Engineer: An arginine on a loop stands out at this site, next to a hydrophobic stretch and a short helix. The target is a DUF3846 domain-containing protein from Butyricicoccus, possibly just one domain of it, and the binder is a nanobody.

Target: MCRMNVLMIDTEHRMYWDDVPNTLEALQAAVGGNIEVVPMDTHLCVICNEEDKLLGLPPVAAMPARRDVLCGPLVICRTTPDGEFTDAEEDDLYTVGEYLILVRCTEGDQ

Starting binder: EVQLVESGGGLVQPGGSLRLSCTASGMFYPRFVMGWYRQAPGNQRELAATITLKRTTNYADSVKGRFTISRDKNTVYLQMNSLKPEDTAVYYCHLKLLFLDDDHDDYWGQGTQVTVSS

Predicted complex (target, then binder):
């Protein structure tokens, strides 16, 4: 049974560790649709719904270097050199902070 | 829930040194600033030093060259050298959680007394 430890960010801007099956189906369920993989560095990525903006999902985190806002639930994990997903590690929280800033209730959002 | 636990205060003679530490338990946010503020009797709380996630530091003019702030993960340290009676204050650990568009939450420690007296 292949599972992985991931860092979750929900649409209420809560961050927490979770243990999930390392399967496409589990990741799709977590983000609510087909996945998009957005790299943060050579080892760390964020997984989001590939149609997040089309579906009108609420904003959750900004990536300033990419000038992008990621919407809906997010999954953060590591990638291996062969492109597979694997466990995020405890210290990755501090790496995430170099790439993401959380978005919460902003004025004017529709 | 975020809790700040401070230690390292005490009584020291002028010219002495102290090292303060503060650990933020339950801090589970990607971007933040930690630091130390101080409040002497009869005064308002004032900044002493801050450090960002990327370890960019900021110091009050009154402590530059004597105080050094550093951070290891969720623990911030303040090395206080060449202490003067004017440094006597309650030192409060401060955590600022940063959100987009200058939005933030602030958390404060209980305070630790530093007394510099002959």
């Amino acid at each position: 049974m292949c599972r992985m430890n991931v860092l979750m960010i929900d649409t209420e801007h809560r961050m927490y560790w979770d243990d999930v099956p390392n399967t496409l189906e589990a990741l799709q369920a977590a983000v609510g649709g087909n996945i998009e993989v957005v790299p943060m560095d050579t080892h760390l990525c964020v997984i989001c719904n590939e149609e997040d903006k089309l579906l009108g999902l609420p904003p959750v985190a900004a990536m300033p270097a990419r000038r992008d806002v990621l919407c809906g639930p997010l999954v953060i994990c590591r990638t291996t050199p062969d492109g597979e997903f694997t466990d995020a590690e405890e210290d990755d929280l501090y790496t995430v902070g170099e790439y993401l800033i959380l978005v919460r209730c902003t004025e004017g959002d529709q | 829930e975020v809790q700040l636990v401070e230690s390292g205060g005490g009584l020291v003679q002028p010219g002495g040194s102290l090292r303060l530490s503060c650990t933020a338990s339950g801090m589970f946010y990607p971007r933040f600033v930690m630091g130390w503020y101080r409040q002497a009797p009869g005064n308002q709380r004032e900044l002493a030093a801050t450090i960002t996630l990327k370890r960019t530091t900021n110091y009050a003019d009154s402590v530059k060259g004597r105080f050094t702030i550093s951070r290891d993960k969720n623990t911030v340290y303040l090395q206080m050298n060449s202490l003067k009676p004017e440094d006597t204050a309650v030192y409060y650990c401060h955590l600022k959680l940063l959100f987009l568009d200058d939005d933030h939450d602030d958390y404060w420690g209980q305070g630790t007394q530093v007394t510099v007296s002959s």

Analyst: The structures are computed, and so is every verdict on whether binding rises, falls or holds; nothing is measured. Numbering is sequential along each chain, with no antibody scheme. Initially, the binder's CDR1 and CDR2 lie against the target's helix around Tyr94 and Gly97, while CDR3 follows the target's loop from Ile101 to that arginine, Arg104.

Engineer: The first round changes the binder's CDR3. With Phe99→Trp and His104→Asp, does it bind more tightly?

Analyst: No, predicted binding is far weaker. Phe99 originally rests on the target's Leu102 and Arg104, and His104 makes a backbone hydrogen bond to that arginine. The variant has no reliable placement, so the larger ring and the new charge cannot be assessed separately.

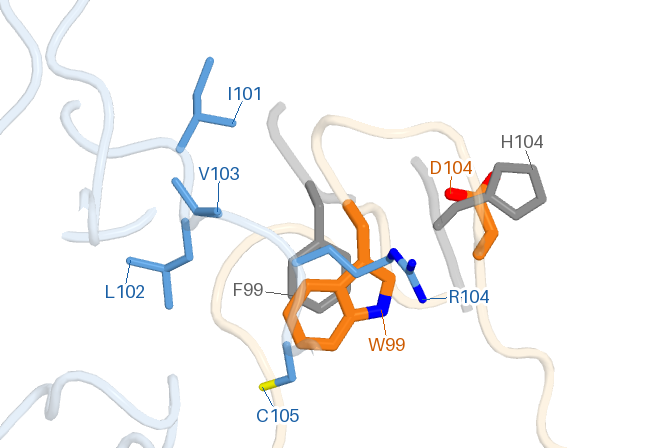
Phe99→Trp and His104→Asp near target Leu102 and Arg104, with old side chains gray, new ones orange and target residues blue. In every panel, a dashed line is a polar contact in that particular model; some don't hold up in repeat predictions, and the text doesn't count them.

Engineer: Would Leu98→Gln, Phe99→Thr and Asp103→Tyr, all in CDR3, be a step backward?

Analyst: Yes, a large one in the predictions, again without a dependable pose. Leu98 only grazes the target's Ile101, but the other changes remove an aromatic ring and a salt bridge to target Arg104, either of which might matter. The start remains the running best.

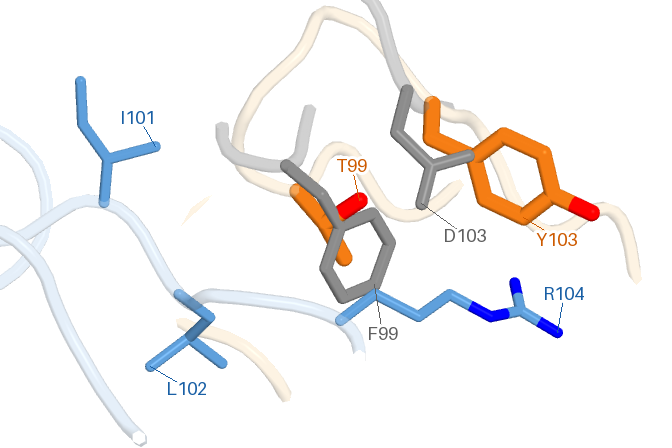
Phe99→Thr and Asp103→Tyr beside target Ile101, Leu102 and Arg104.

Engineer: Good or bad for binding: Arg31→Asn in CDR1, with Leu100→Ala and His104→Tyr in CDR3?

Analyst: Good, as modelled, and all three carry forward. Asn31 keeps the arginine's hydrogen bond to the target's Gly97 backbone and adds one to the target's Leu100 backbone. A short amide may suit these exposed backbone groups, though its share of the gain is unknown. Binder Ala100 gives up packing on target Ala62 and Ile101 but keeps the backbone pairing with Leu102. Binder Tyr104 only brushes target Arg104.

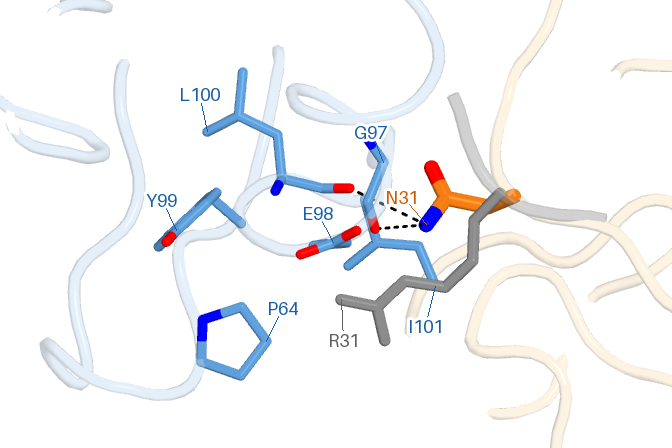
Arg31→Asn beside target Gly97, Leu100 and Ile101.

Engineer: Should Tyr29→Ala in CDR1 and Asp105→Tyr in CDR3 go into affinity maturation?

Analyst: No, they are predicted to undermine binding. Tyr29 covers the target's Met15 and Leu102 and hydrogen-bonds to the Leu102 backbone; alanine keeps only the Leu102 packing. Tyr105 lies against target Arg104 and hydrogen-bonds to it, but the salt bridge is gone. Both losses are plausible costs.

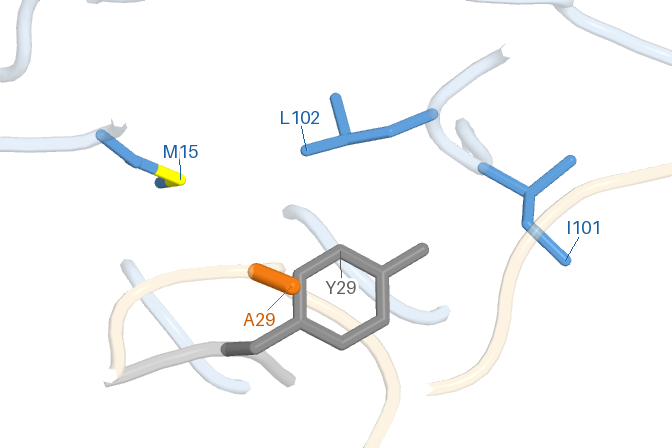
Tyr29→Ala near target Met15 and Leu102.

Engineer: Characterise the outcome of Tyr29→Ile with Pro30→Met in CDR1.

Analyst: Impaired binding is predicted. Ile29 leaves the target's Met15 and Leu102 and just skims Tyr94. Met30 spreads further than proline, reaching target Val96, Leu100 and Leu102, yet the pair does worse. The missing ring, or the loss of proline's restraint on the loop, may outweigh that packing.

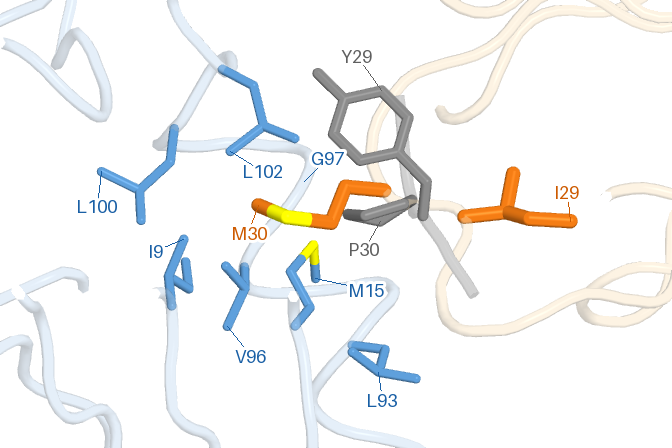
Pro30→Met and Tyr29→Ile near target Met15, Val96, Leu100 and Leu102.

Engineer: Do Tyr29→His, Leu53→Ile and Phe99→Leu, one in each CDR, make the association less stable?

Analyst: Yes, much less stable in the model. His29 keeps its packing on target Leu102 but loses Met15 and the hydrogen bond. Ile53 stays on the target's Tyr94 while letting go of Gly97 and Glu98. Leu99 touches the same residues as phenylalanine, so any cost there is not apparent from its partners.

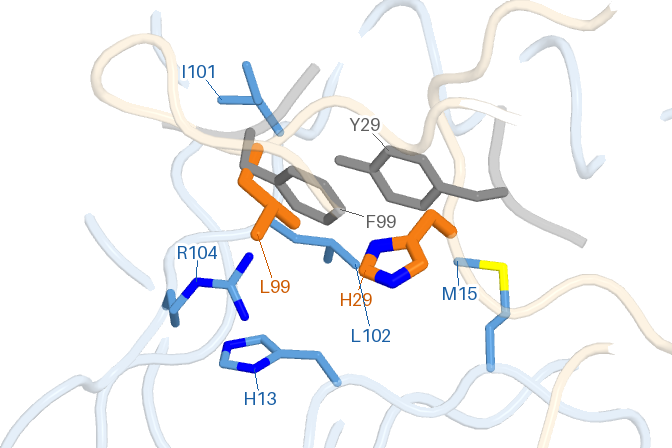
Tyr29→His and Phe99→Leu near target Met15, Leu102 and Arg104.

Engineer: With Phe28→Ser, Lys54→Leu and Phe99→Asn, is binding tighter than in the running best?

Analyst: No, it is computed to be far weaker, with no trustworthy pose. Phe28 in CDR1 had been resting on the target's Trp17, and Lys54 in CDR2 on Glu98. Replacing two aromatic rings with small polar groups probably strips away useful hydrophobic surface.

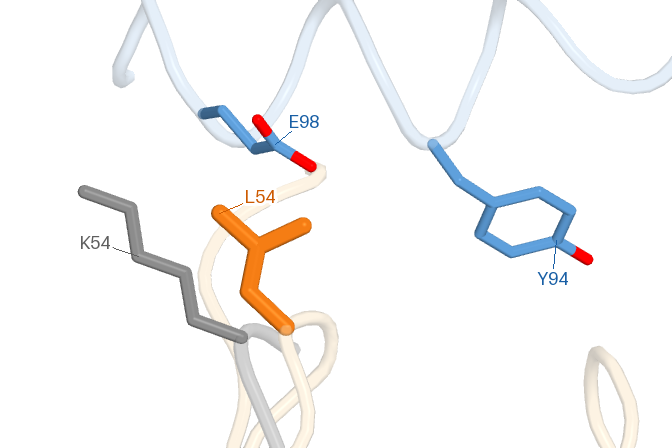
Lys54→Leu, laid onto the earlier design's pose, near target Tyr94 and Glu98.

Engineer: Would Asn31→Arg with Phe99→Gly be a step backward?

Analyst: Yes, predicted binding worsens sharply and no convincing complex forms. Position 31 loses the amide that bonds to the target's Gly97 and Leu100 backbones. But the starting design docks with Arg31, so suspicion falls more on glycine, which has no side chain to lay on target Leu102 and Arg104.

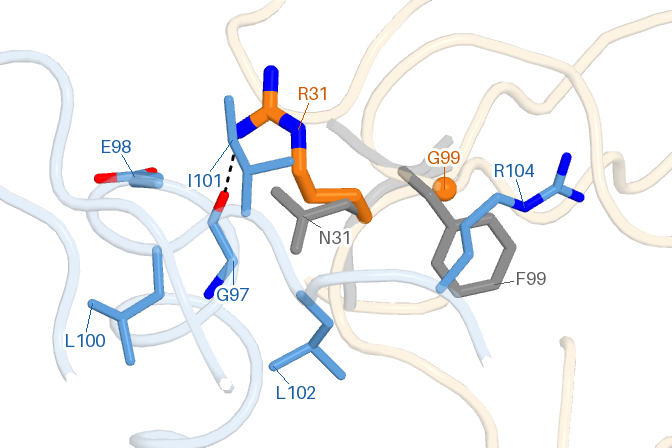
Asn31→Arg and Phe99→Gly near target Gly97, Leu100, Leu102 and Arg104.

Engineer: Good or bad: Val33→Ile in CDR1 and Leu97→Gly in CDR3?

Analyst: Good, by prediction, and this becomes the running best. Neither position contacts the target steadily, before or after, but CDR1 settles differently. Its Met27 now meets target Arg14, Phe28 pairs backbone to backbone with target Met15, and Pro30 trades target Leu93 for Val96. Binder Tyr29 loses its Met15 contact and its hydrogen bond. I infer an indirect effect on loop shape, which cannot be assigned to either change alone.

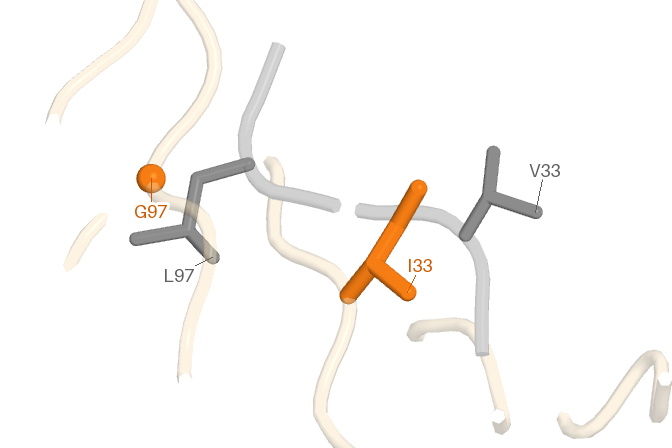
Val33→Ile and Leu97→Gly, with no target residue close enough to be drawn.

Engineer: Should Thr52→Ser and Lys54→Ser in CDR2, plus Phe99→Tyr, be adopted?

Analyst: They look optional: predicted binding is about the same, and the running best stays. Position 52 has no steady contact, and Lys54 by now only grazes target Glu98. Tyr99 keeps phenylalanine's present partners, the target's His13, Leu102, Val103 and Arg104, and adds a hydrogen bond to Arg104. Preserving a six-membered aromatic ring may be why this is tolerated.

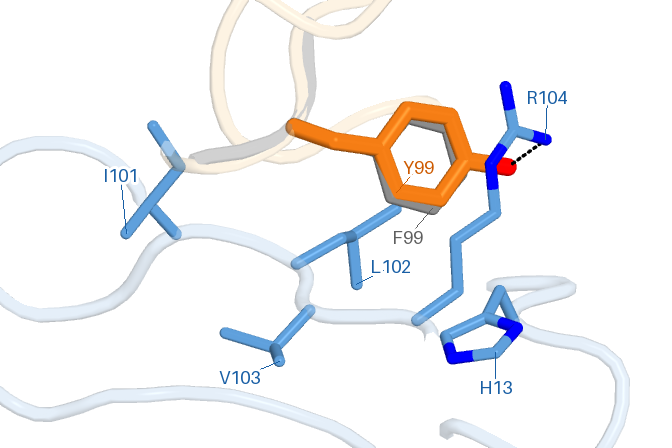
Phe99→Tyr among target His13, Leu102, Val103 and Arg104.

Engineer: Characterise Leu98→Trp, Phe99→Lys and Asp103→Trp.

Analyst: Severely impaired binding is predicted, and the binder cannot be placed with confidence. A bulky ring replaces a leucine that hardly meets the target. Lys99 also brings positive charge to a position facing target Arg104 just as the Asp103 salt bridge disappears, which could be repulsive.

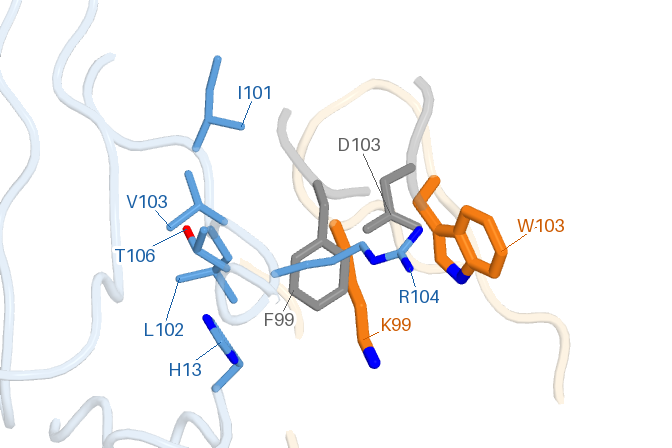
Phe99→Lys and Asp103→Trp near target His13, Leu102 and Arg104.

Engineer: Do Phe28→Asn, Asn31→Arg and Lys54→Thr make the association less stable?

Analyst: Yes, far less by prediction, with no settled pose. Phe28 now nestles against the target's Met15, Trp17 and Leu93, a nonpolar patch that asparagine would probably cover poorly. Asn31 only packs on target Gly97 at this stage and Lys54 is marginal, so the ring is the likeliest loss, though it is not isolated.

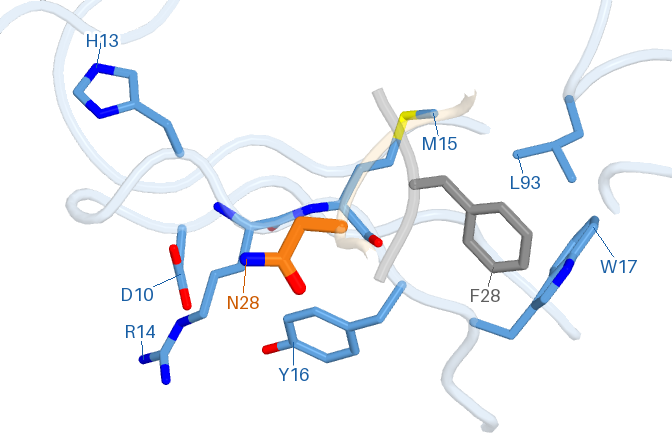
Phe28→Asn, laid onto the earlier design's pose, near target Met15, Trp17 and Leu93.

Engineer: Do Phe99→Tyr, Asp103→Trp and Asp105→Glu give tighter binding?

Analyst: No, modelled binding is weaker. Glu105 preserves its salt bridge to target Arg104, whereas Trp103 merely leans on the arginine. Tyr99 loses the target's His13 and Val103, and binder Tyr104 loses its backbone hydrogen bond. Since Tyr99 is tolerated in other company, the neighbouring changes may be unsettling CDR3.

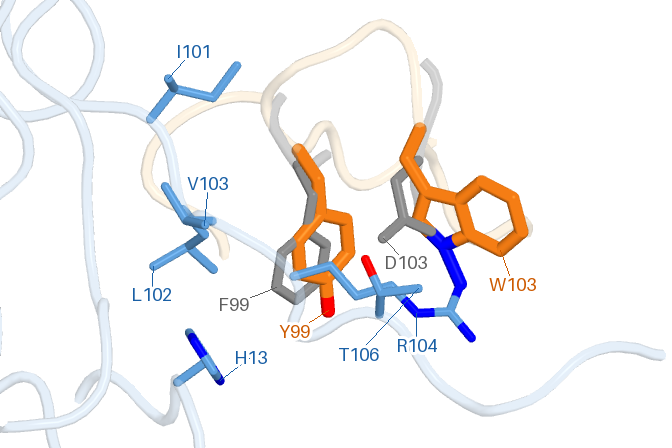
Phe99→Tyr and Asp103→Trp near target His13, Val103 and Arg104.

Engineer: Would Tyr29→Phe, Asp103→Glu and Tyr104→Glu be a step backward?

Analyst: Yes, binding is expected to worsen. Phe29 rests on target Leu102 as tyrosine does. But Glu103 scarcely reaches target Arg104, and binder Glu104 loses the backbone hydrogen bond and all steady contact. Extra negative charge near an arginine seems of little use unless it is positioned to pair.

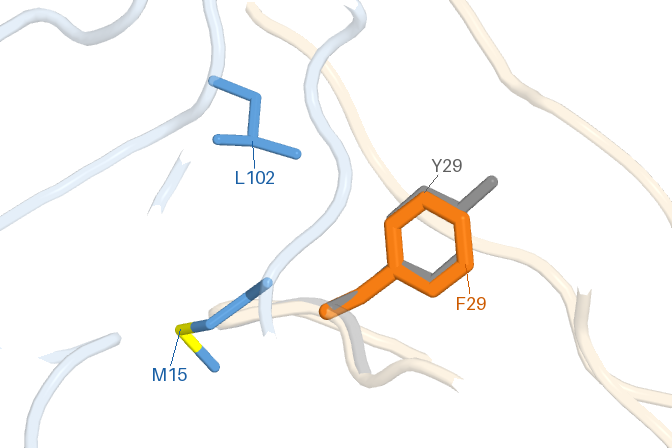
Tyr29→Phe near target Met15 and Leu102.

Engineer: Good or bad: Pro30→Gly with Phe99→Leu?

Analyst: Very bad in the predictions, which find no reliable pose. Pro30 sits on the target's Met15, Val96 and Leu102; glycine removes that side chain and probably loosens CDR1. Leu99 meanwhile gives up the aromatic ring on target Leu102, so both loops may lose their footing.

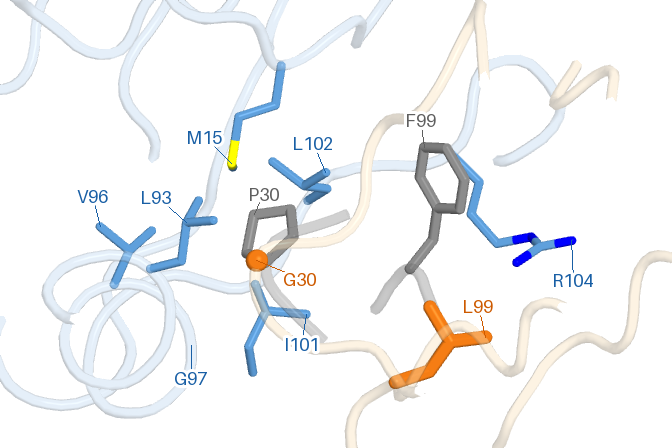
Pro30→Gly and Phe99→Leu near target Met15, Val96, Leu102 and Arg104.

Engineer: Should Pro30→Ile and Leu53→Asp be adopted?

Analyst: No, they are predicted to undermine binding severely. Ile30 touches more of the target than proline, but the binder's Phe28 loses its backbone pairing, and Tyr29 and Asn31 lose packing. Asp53 puts a charge where leucine lay on target Tyr94, and only brushes it. A new hydrogen bond from binder Lys54 to the target's Gly97 backbone does not compensate.

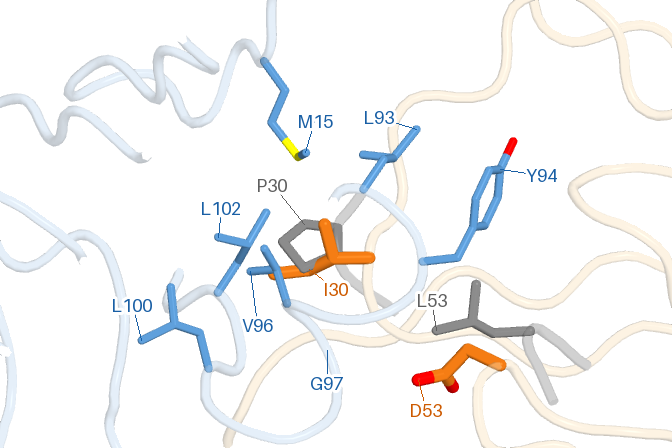
Pro30→Ile and Leu53→Asp near target Met15, Tyr94, Val96 and Gly97.

Engineer: Characterise Ala100→Leu with Asp103→Gln.

Analyst: Essentially unchanged binding is predicted, so neither is kept. Binder Leu100 holds the backbone pairing with target Leu102 and adds packing on Val103. Gln103 exchanges the Arg104 salt bridge for a hydrogen bond to target Thr106. Either that bridge is dispensable or the new contacts offset its loss.

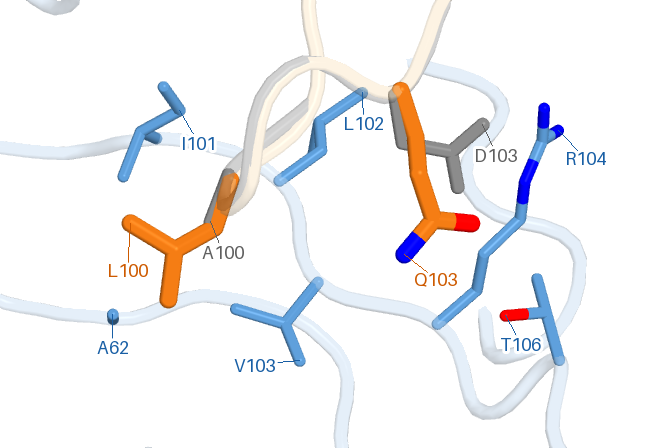
Ala100→Leu and Asp103→Gln near target Leu102, Val103, Arg104 and Thr106.

Engineer: Which design is best overall?

Analyst: The one carrying Arg31→Asn, Val33→Ile, Leu97→Gly, Leu100→Ala and His104→Tyr. It is predicted to bind far better than the start, though confidence in its interface is only moderate.

Final binder: EVQLVESGGGLVQPGGSLRLSCTASGMFYPNFIMGWYRQAPGNQRELAATITLKRTTNYADSVKGRFTISRDKNTVYLQMNSLKPEDTAVYYCHLKGLFADDDYDDYWGQGTQVTVSS

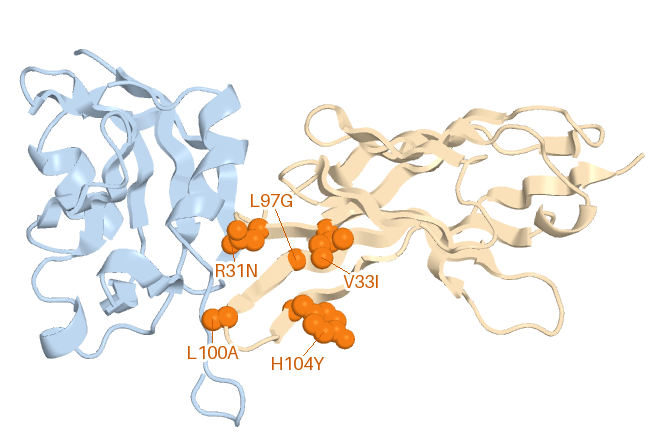
The whole final complex, target pale blue and binder pale orange, with side chains that differ from the start as orange spheres.

Engineer: What does this target want from a binder?

Analyst: The predictions favor nonpolar cover for its Met15, Trp17, Leu93, Val96 and Leu102, supplied by the binder's Phe28, Tyr29, Pro30 and Phe99, with backbone pairing from binder positions 28 and 100. Position 99 appears to need phenylalanine or tyrosine: every other replacement comes with a large predicted loss, though always alongside other changes. Position 100 accepts alanine or leucine.

Against the target's Tyr94, the best model places the binder's Phe32 and Leu53, and framework Lys73, which also pairs with target Glu90. Binder Asn31 sits by target Gly97, and Asp103 and Asp105 pair with target Arg104, although Asp103 can give way to glutamine when position 100 is leucine. Away from the contacts, the predictions favor the binder's Ile33 and Gly97 together.

They disfavor combinations that put small polar residues at binder position 28, replace Tyr29 or Pro30, make position 53 acidic, or swap the CDR3 aspartates for bulky rings.